# Tuning a nanobody against a DUF5615 domain-containing protein

The target, a DUF5615 domain-containing protein from the Bacteroidota/Chlorobiota group: MNFLVDVNLPKHFSFFNHSNFLHLVDINPCMTDEEVWDYALEKGYTILTKDSDFYYKCLKNKVSPKIIQFRLGNVTLKQLHEYFKEHWEELVRQIEQATLVLAERDKLTILV

The starting nanobody: QVQLVETGGGLVQPGGSLRLSCTASGFTFGDHRMNWVRQAPGKGLEWLSGISGGGDRTYYADSVKGRFTISRDNAKNTLYLQMNSLQPDDTAVYFCAKGDLVIIGGRPTASGLDYWGQGTQVTVSS

Modelled complex:
């Protein structure tokens, strides 16, 4: 599974330091949400984002890329690393069978 | 107005099978994710299974995985639950519900479900 990392997630986050993560800042940091959506659909990427606009687009569209949206509030890089260390395997498992996962500190909302 | 009506419940012996149906009206059925939920006597709600609007994606609670199959026929506005290998612990009122799965503490919950049917009784007994 290949991931498209939105500009609102840290580029220098060591968890994303693998070939299956493609950073939008390295392609075109000026891409609109519409362009990101279309690119992810075309190439088969799962979008990683903090942006709620993709959530609402997913609700309104029958065809959607896979999306993991993080709603963790203000977190340090250390807290983000702890969250990913604890939850990433589950997030990947859930998004394999779903269209969108809304990831909060204590709950996941799954849009099948 | 949204309506969901479950049918197909009844009395069945352990090891038996039932197929539940849920007829939907008042919304564009094929545009919405649908779920089955049950409530055993004296117990809380248990989410069982969910299906995408198009029917191409399904998800199951561990307690029913491999025994139950969710499906839909969007031309008939109908959601189905095929239940096999039924046991006394499956005795419950079964509800059809519109909405999204919410997982809390690694456990599926029913808290994301906003429209419900009246339910159909399933009794598994010798």
């Amino acid at each position: 599974m290949n991931f498209l990392v939105d500009v609102n997630l840290p580029k220098h986050f060591s968890f994303f330091n693998h070939s299956n993560f493609l950073h939008l800042v390295d392609i075109n940091p000026c891409m609109t949400d519409e362009e990101v959506w279309d690119y992810a659909l075309e190439k088969g990427y799962t979008i990683l984002t903090k942006d709620s606009d993709f959530y609402y687009k997913c609700l309104k569209n029958k065809v959607s890329p896979k999306i993991i949206q993080f709603r963790l509030g203000n977190v340090t890089l250390k807290q983000l690393h702890e969250y990913f260390k604890e939850h990433w395997e589950e997030l990947v498992r859930q998004i394999e069978q779903a269209t969108l996962v809304l990831a909060e500190r204590d709950k996941l909302t799954i849009l099948v | 107005q949204v309506q969901l009506v479950e049918t197909g419940g009844g009395l069945v012996q352990p090891g038996g099978s039932l197929r539940l149906s849920c007829t939907a009206s008042g919304f564009t059925f094929g545009d919405h994710r649908m779920n089955w939920v049950r409530q055993a006597p004296g117990k809380g709600l248990e989410w069982l299974s969910g299906i995408s609007g198009g029917g191409d994606r399904t998800y199951y609670a561990d307690s029913v995985k491999g025994r139950f199959t969710i499906s839909r026929d969007n031309a008939k506005n109908t959601l189905y639950l095929q239940m096999n290998s039924l046991q006394p612990d499956d005795t419950a009122v079964y509800f059809c519900a519109k909405g999204d799965l919410v997982i809390i503490g690694g456990r599926p919950t029913a808290s994301g479900l906003d429209y419900w049917g009246q339910g159909t009784q399933v009794t598994v007994s010798s």

The site centres on the target's last strand, Lys107 to Leu111, and its terminal Val112, flanked by helices and Thr99. The nanobody's CDR3 pairs with this strand through the backbones of Leu101 and Ile103, while CDR1 and CDR2 gather around the target's terminus.

Numbering is sequential along each chain, with no antibody scheme. However plausible they look, all structures and binding effects here are computed rather than measured.

## 1. Asp100Phe and Ser111Glu

Introducing Asp100Phe and Ser111Glu in CDR3 is predicted to raise binding. Asp100 touches only target Leu111, whereas the phenylalanine also reaches target Leu59 and Thr109, a largely nonpolar patch that should suit a ring. Glu111 forms a salt bridge with target Lys107, where serine has no lasting contact. Either could drive the gain, and both enter the parent sequence.

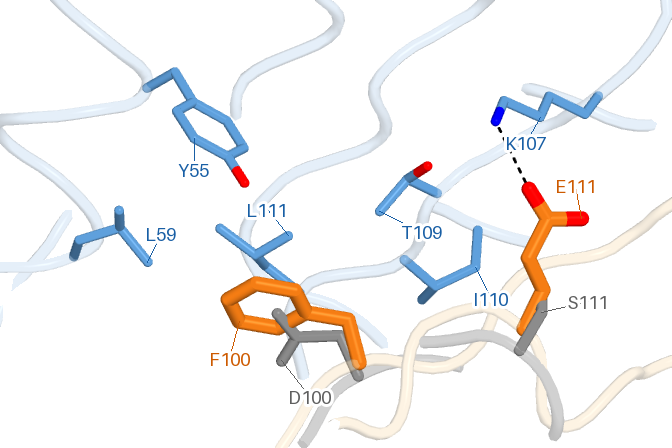
Asp100Phe and Ser111Glu near target Leu59, Lys107 and Leu111, with old side chains gray, new ones orange and target residues blue. Each close-up shows one of several predicted models, with close polar atoms joined by dashes; the text follows the consensus of the predictions, so the two can differ.

## 2. Arg33Gln and Ile104Asn

The predicted consequence of Arg33Gln in CDR1 and Ile104Asn in CDR3 is strengthened binding. Gln33 keeps arginine's hydrogen bond to the target's Val112 backbone and rests against that valine instead of Leu111. Asn104 settles against target Lys107, which isoleucine only grazes.

Binder Tyr60 and Gly105 gain backbone hydrogen bonds to target Gln97 and Asp106 respectively, perhaps outweighing lost packing by binder Ile103. Both replacements carry forward.

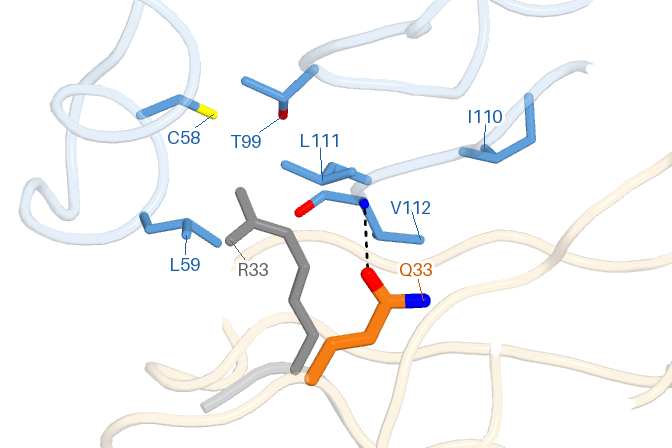
Arg33Gln beside target Leu111 and Val112.

## 3. Val102Ile and Gly105Leu

With Val102Ile and Gly105Leu in CDR3, predicted affinity is compromised. Ile102 covers target Lys107 and Thr109 as valine does, and Leu105 keeps the backbone bond to target Asp106 while adding packing there. Binder Ile103 regains its packing, but Asn104 leaves target Lys107. These contacts don't clearly explain the decline. The parent sequence stands.

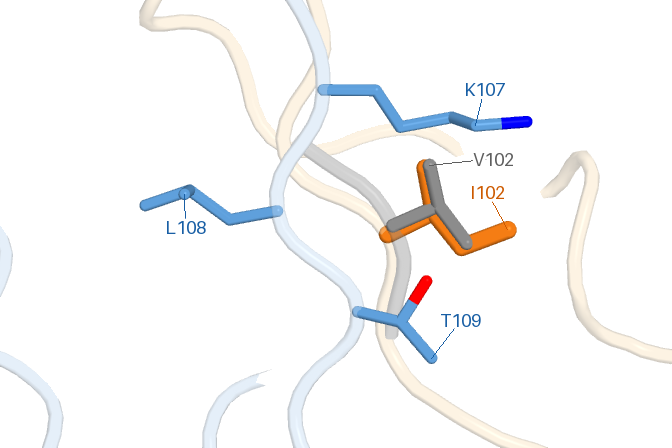
Val102Ile with target Lys107, Leu108 and Thr109.

## 4. Val102Pro and Ile103Leu

The CDR3 variant with Val102Pro and Ile103Leu gives a large predicted affinity loss and is dropped. It cannot be placed reliably on the target. In the parent sequence, Val102 lies against target Lys107 and Thr109, and Ile103 pairs with the backbone of target Leu108. Proline fits strands poorly and may disrupt this pairing, though leucine could contribute.

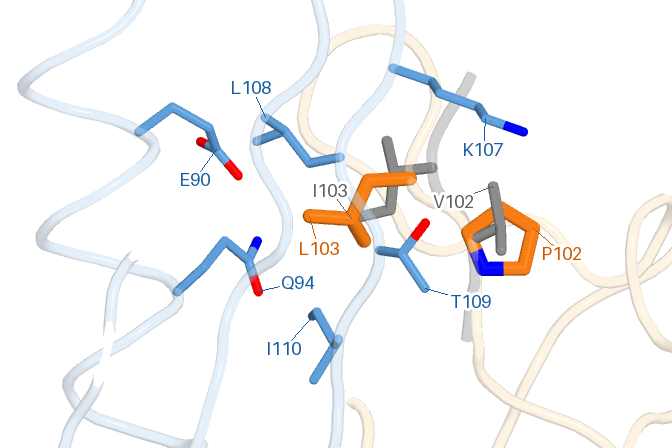
Val102Pro and Ile103Leu with target Lys107 through Ile110.

## 5. Arg57Gln and Phe100Glu

Introducing Arg57Gln in CDR2 and Phe100Glu in CDR3 is expected to lower binding. Gln57 removes a positive charge near target Lys66 but gives up the hydrogen bond to target Thr99. Glu100 bonds to target Tyr55, yet loses target Leu59 and puts charge on a greasy patch, probably a poor trade. Neither is kept.

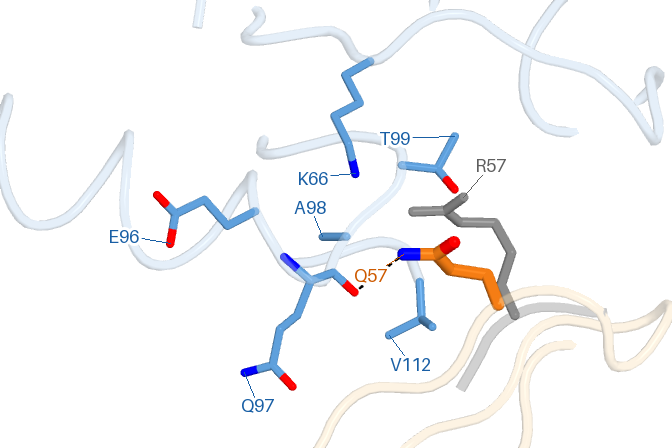
Arg57Gln near target Lys66, Thr99 and Val112.

## 6. Tyr59Phe and Phe100Leu

The modelled consequence of Tyr59Phe in CDR2 and Phe100Leu in CDR3 is weakened binding. Lacking a hydroxyl, Phe59 cannot hydrogen-bond to target Gln94, and it also loses target Ala98. Leu100 still meets target Thr109 and Leu111 but falls short of target Leu59. Both conservative replacements shed contacts, so either may matter. The parent sequence stays.

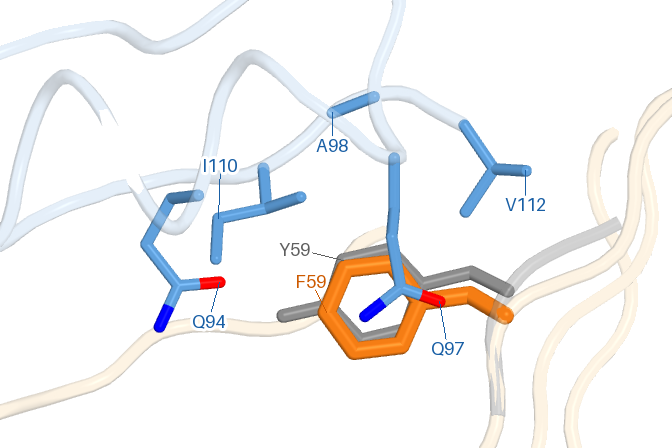
Tyr59Phe facing target Gln94, Gln97 and Ala98.

## 7. Gln33Leu and Arg57Tyr

For Gln33Leu in CDR1 with Arg57Tyr in CDR2, computed affinity is severely compromised. No dependable binding arrangement emerges, so the new contacts are unknown. The outgoing side chains hydrogen-bond to the target's Val112 backbone and Thr99, and replacing both may leave these loops unanchored. The design is discarded.

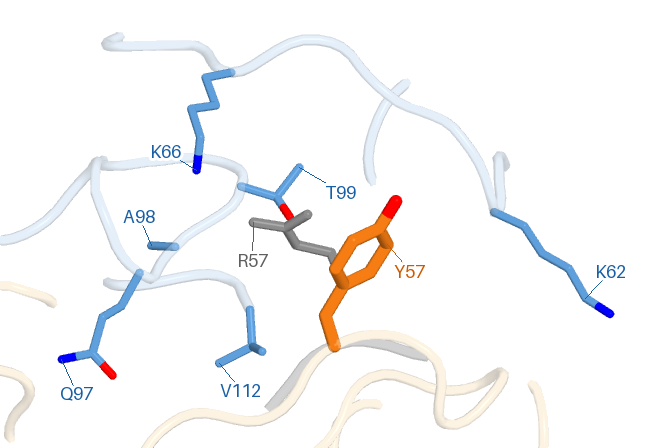
Arg57Tyr, with the variant laid onto the parent's pose, near target Lys66, Thr99 and Val112.

## 8. Ile51Phe and Arg57Asn

The CDR2 variant with Ile51Phe and Arg57Asn gives a predicted affinity gain. Asn57 keeps arginine's bond to target Thr99 and contact with Val112, adds a hydrogen bond to the target's Gln97 backbone, and removes the like charge near target Lys66. Binder position 51 only brushes target Val112 before and after. The contact changes lie at position 57, but the two effects aren't separated. Both join the parent sequence.

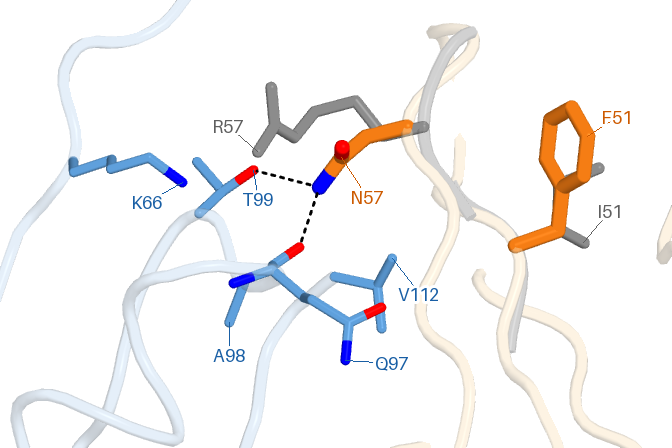
Ile51Phe and Arg57Asn near target Gln97, Thr99 and Val112.

## 9. Gln33Phe and Gly54Asn

Introducing Gln33Phe in CDR1 and Gly54Asn in CDR2 is predicted to lower binding sharply. Phe33 touches target Val112 but cannot supply glutamine's hydrogen bond. The binder's Gly53 and Asn54 backbones now bond to that valine, and binder Asp31 forms a salt bridge with target Lys62.

Those additions apparently don't compensate, as the bonds from Asn57 to target Gln97 and from Tyr59 to target Gln94 also disappear. Neither replacement stays.

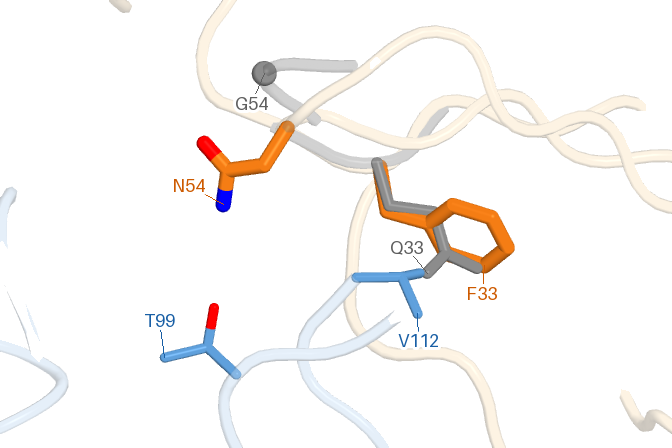
Gln33Phe and Gly54Asn near target Thr99 and Val112, with the old binder laid onto the new pose.

## 10. Gly54Glu and Asn104Gln

The expected consequence of Gly54Glu in CDR2 and Asn104Gln in CDR3 is roughly preserved binding. Gly54 only skims target Lys62, while glutamate reaches target Lys60 and Asn61. Gln104 retains the contact with target Lys107. Added packing may be offset by the lost backbone bond between binder Gly105 and target Asp106. The parent sequence is unchanged.

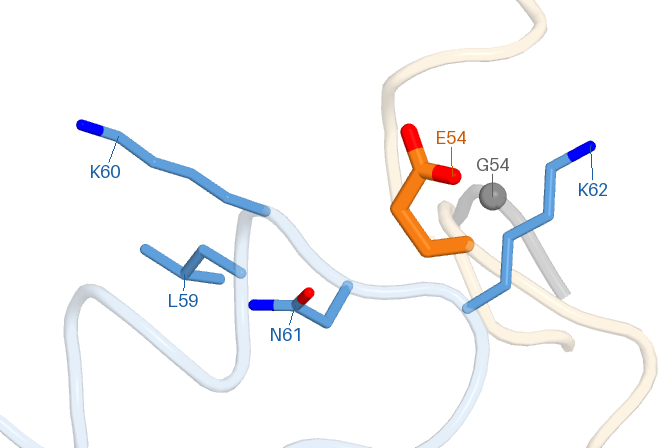
Gly54Glu beside target Lys60, Asn61 and Lys62.

## 11. Gln33Phe and Phe100Leu

With Gln33Phe in CDR1 and Phe100Leu in CDR3, predicted affinity is badly compromised. Phe33 again forfeits the hydrogen bond to target Val112, Leu100 misses target Leu59, and binder Tyr59 loses target Gln94 and Gln97. Weakening the polar anchors and the nonpolar patch together could explain the steep fall. Both are set aside.

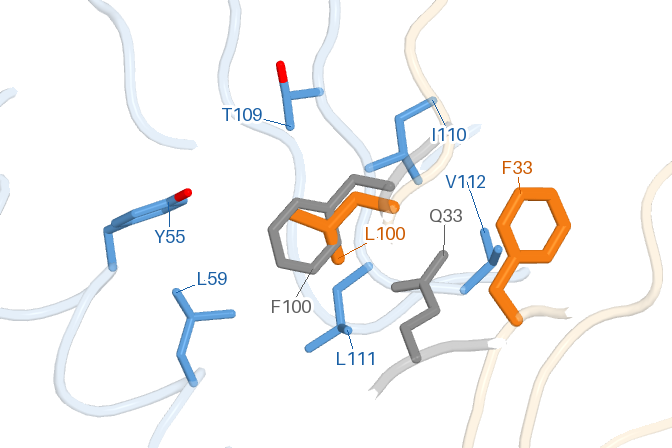
Gln33Phe and Phe100Leu with target Leu59, Leu111 and Val112.

## 12. Ser52Tyr and Asn57Ser

The CDR2 variant with Ser52Tyr and Asn57Ser shows a large computed affinity loss and is not kept. Both positions still touch target Val112, but Ser57 makes neither of asparagine's hydrogen bonds to target Gln97 and Thr99. Serine is probably too short, and the bulky Tyr52 finds no new partner in return.

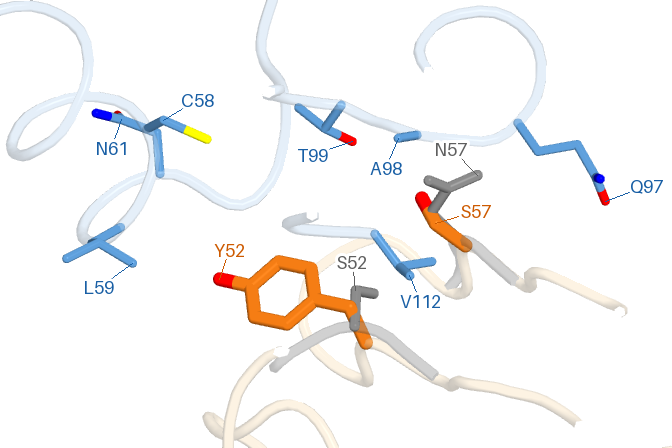
Ser52Tyr and Asn57Ser near target Gln97, Thr99 and Val112.

## 13. Gln33Phe and Val102Ile

Introducing Gln33Phe in CDR1 and Val102Ile in CDR3 is expected to lower binding greatly. The nanobody docks differently, with Ile102 against target Leu111 instead of Lys107 and Thr109. Phe33 again lacks the bond to target Val112. Its recurrence in large losses makes it a suspect, although it never appears alone. The parent sequence holds.

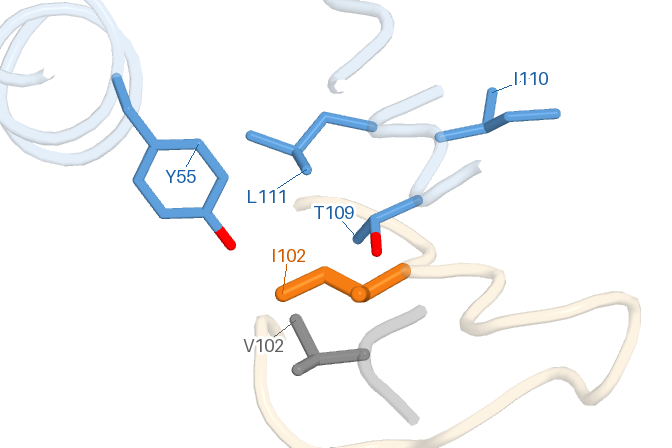
Val102Ile near target Thr109 and Leu111, with the old binder laid onto the new pose.

## 14. Tyr59Ile and Phe100Ala

The computed consequence of Tyr59Ile in CDR2 and Phe100Ala in CDR3 is much weaker binding. Ile59 loses the bond to target Gln94 and the packing against target Ile110, while the tiny Ala100 hardly reaches the strand. Binder Asn57 and Tyr60 also lose their bonds to target Gln97, suggesting that the rings help seat their neighbours. Neither replacement carries forward.

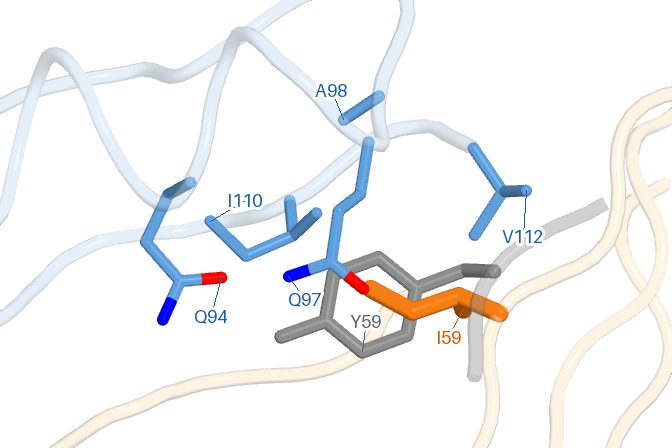
Tyr59Ile with target Gln94, Gln97 and Ile110.

## 15. Gln33Val and Tyr59Asn

For Gln33Val in CDR1 with Tyr59Asn in CDR2, modelled affinity is severely compromised. The complex is too uncertain to read contacts from. Valine cannot reproduce glutamine's side-chain bond to target Val112, and asparagine probably lacks tyrosine's reach toward target Gln94 and Ile110. The parent sequence is retained.

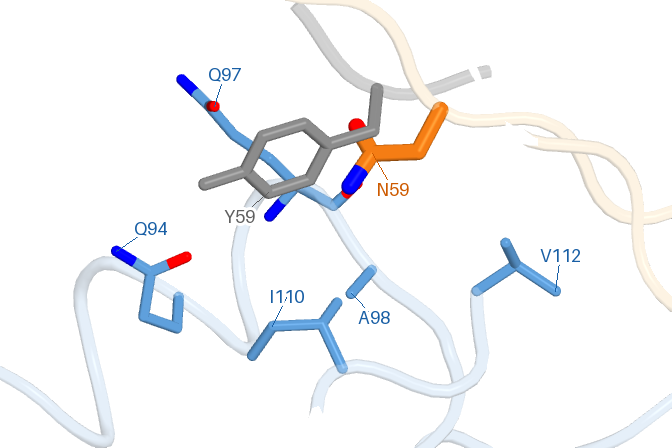
Tyr59Asn with target Gln94, Ile110 and Val112.

## 16. Tyr59Phe and Leu101Arg

The variant with Tyr59Phe in CDR2 and Leu101Arg in CDR3 gives a predicted affinity loss. Phe59 loses target Gln94 and Ile110. Arg101 picks up a hydrogen bond to that glutamine while keeping leucine's backbone pairing and packing with target Ile110. However, binder Asn57 and Tyr60 lose their bonds to target Gln97, so moving the donor apparently doesn't preserve the network. Neither is adopted.

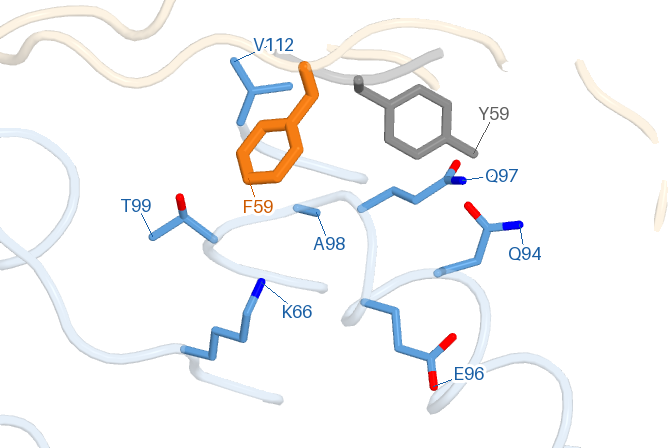
Tyr59Phe near target Gln94, Gln97 and Ala98.

## What this target wants

The best is design 8, predicted to bind far better than the start. It carries Arg33Gln, Ile51Phe, Arg57Asn, Asp100Phe, Ile104Asn and Ser111Glu.

Its sequence: QVQLVETGGGLVQPGGSLRLSCTASGFTFGDHQMNWVRQAPGKGLEWLSGFSGGGDNTYYADSVKGRFTISRDNAKNTLYLQMNSLQPDDTAVYFCAKGFLVINGGRPTAEGLDYWGQGTQVTVSS

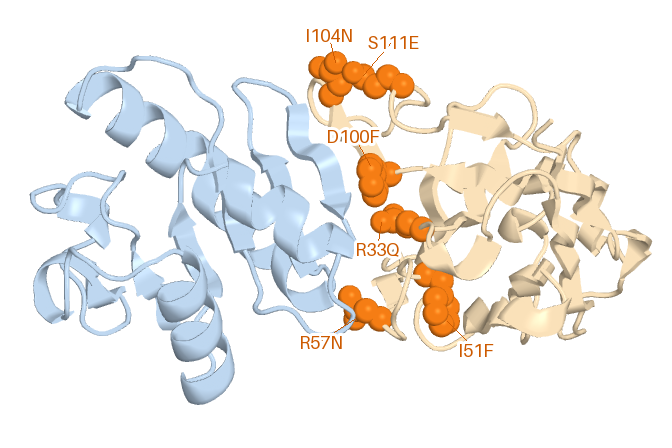
The whole final complex, target pale blue and binder pale orange, with side chains that differ from the start as orange spheres.

Since replacements come in pairs, single-position preferences are inferences. The predictions favor a CDR3 whose backbone at 101, 103 and 105 pairs with target Ile110, Leu108 and Asp106. Alongside it, they favor a large aromatic at 100 spanning target Leu59 and Leu111, valine at 102, and an amide at 104 and an acid at 111 beside target Lys107.

Around the target's terminus, they favor neutral hydrogen bonders of suitable length: binder Gln33 for target Val112, Asn57 for target Gln97 and Thr99, and Tyr59 for target Gln94. They argue against hydrophobic residues at binder position 33, proline in the paired strand, losing the hydroxyl at 59, and smaller or charged side chains at 100.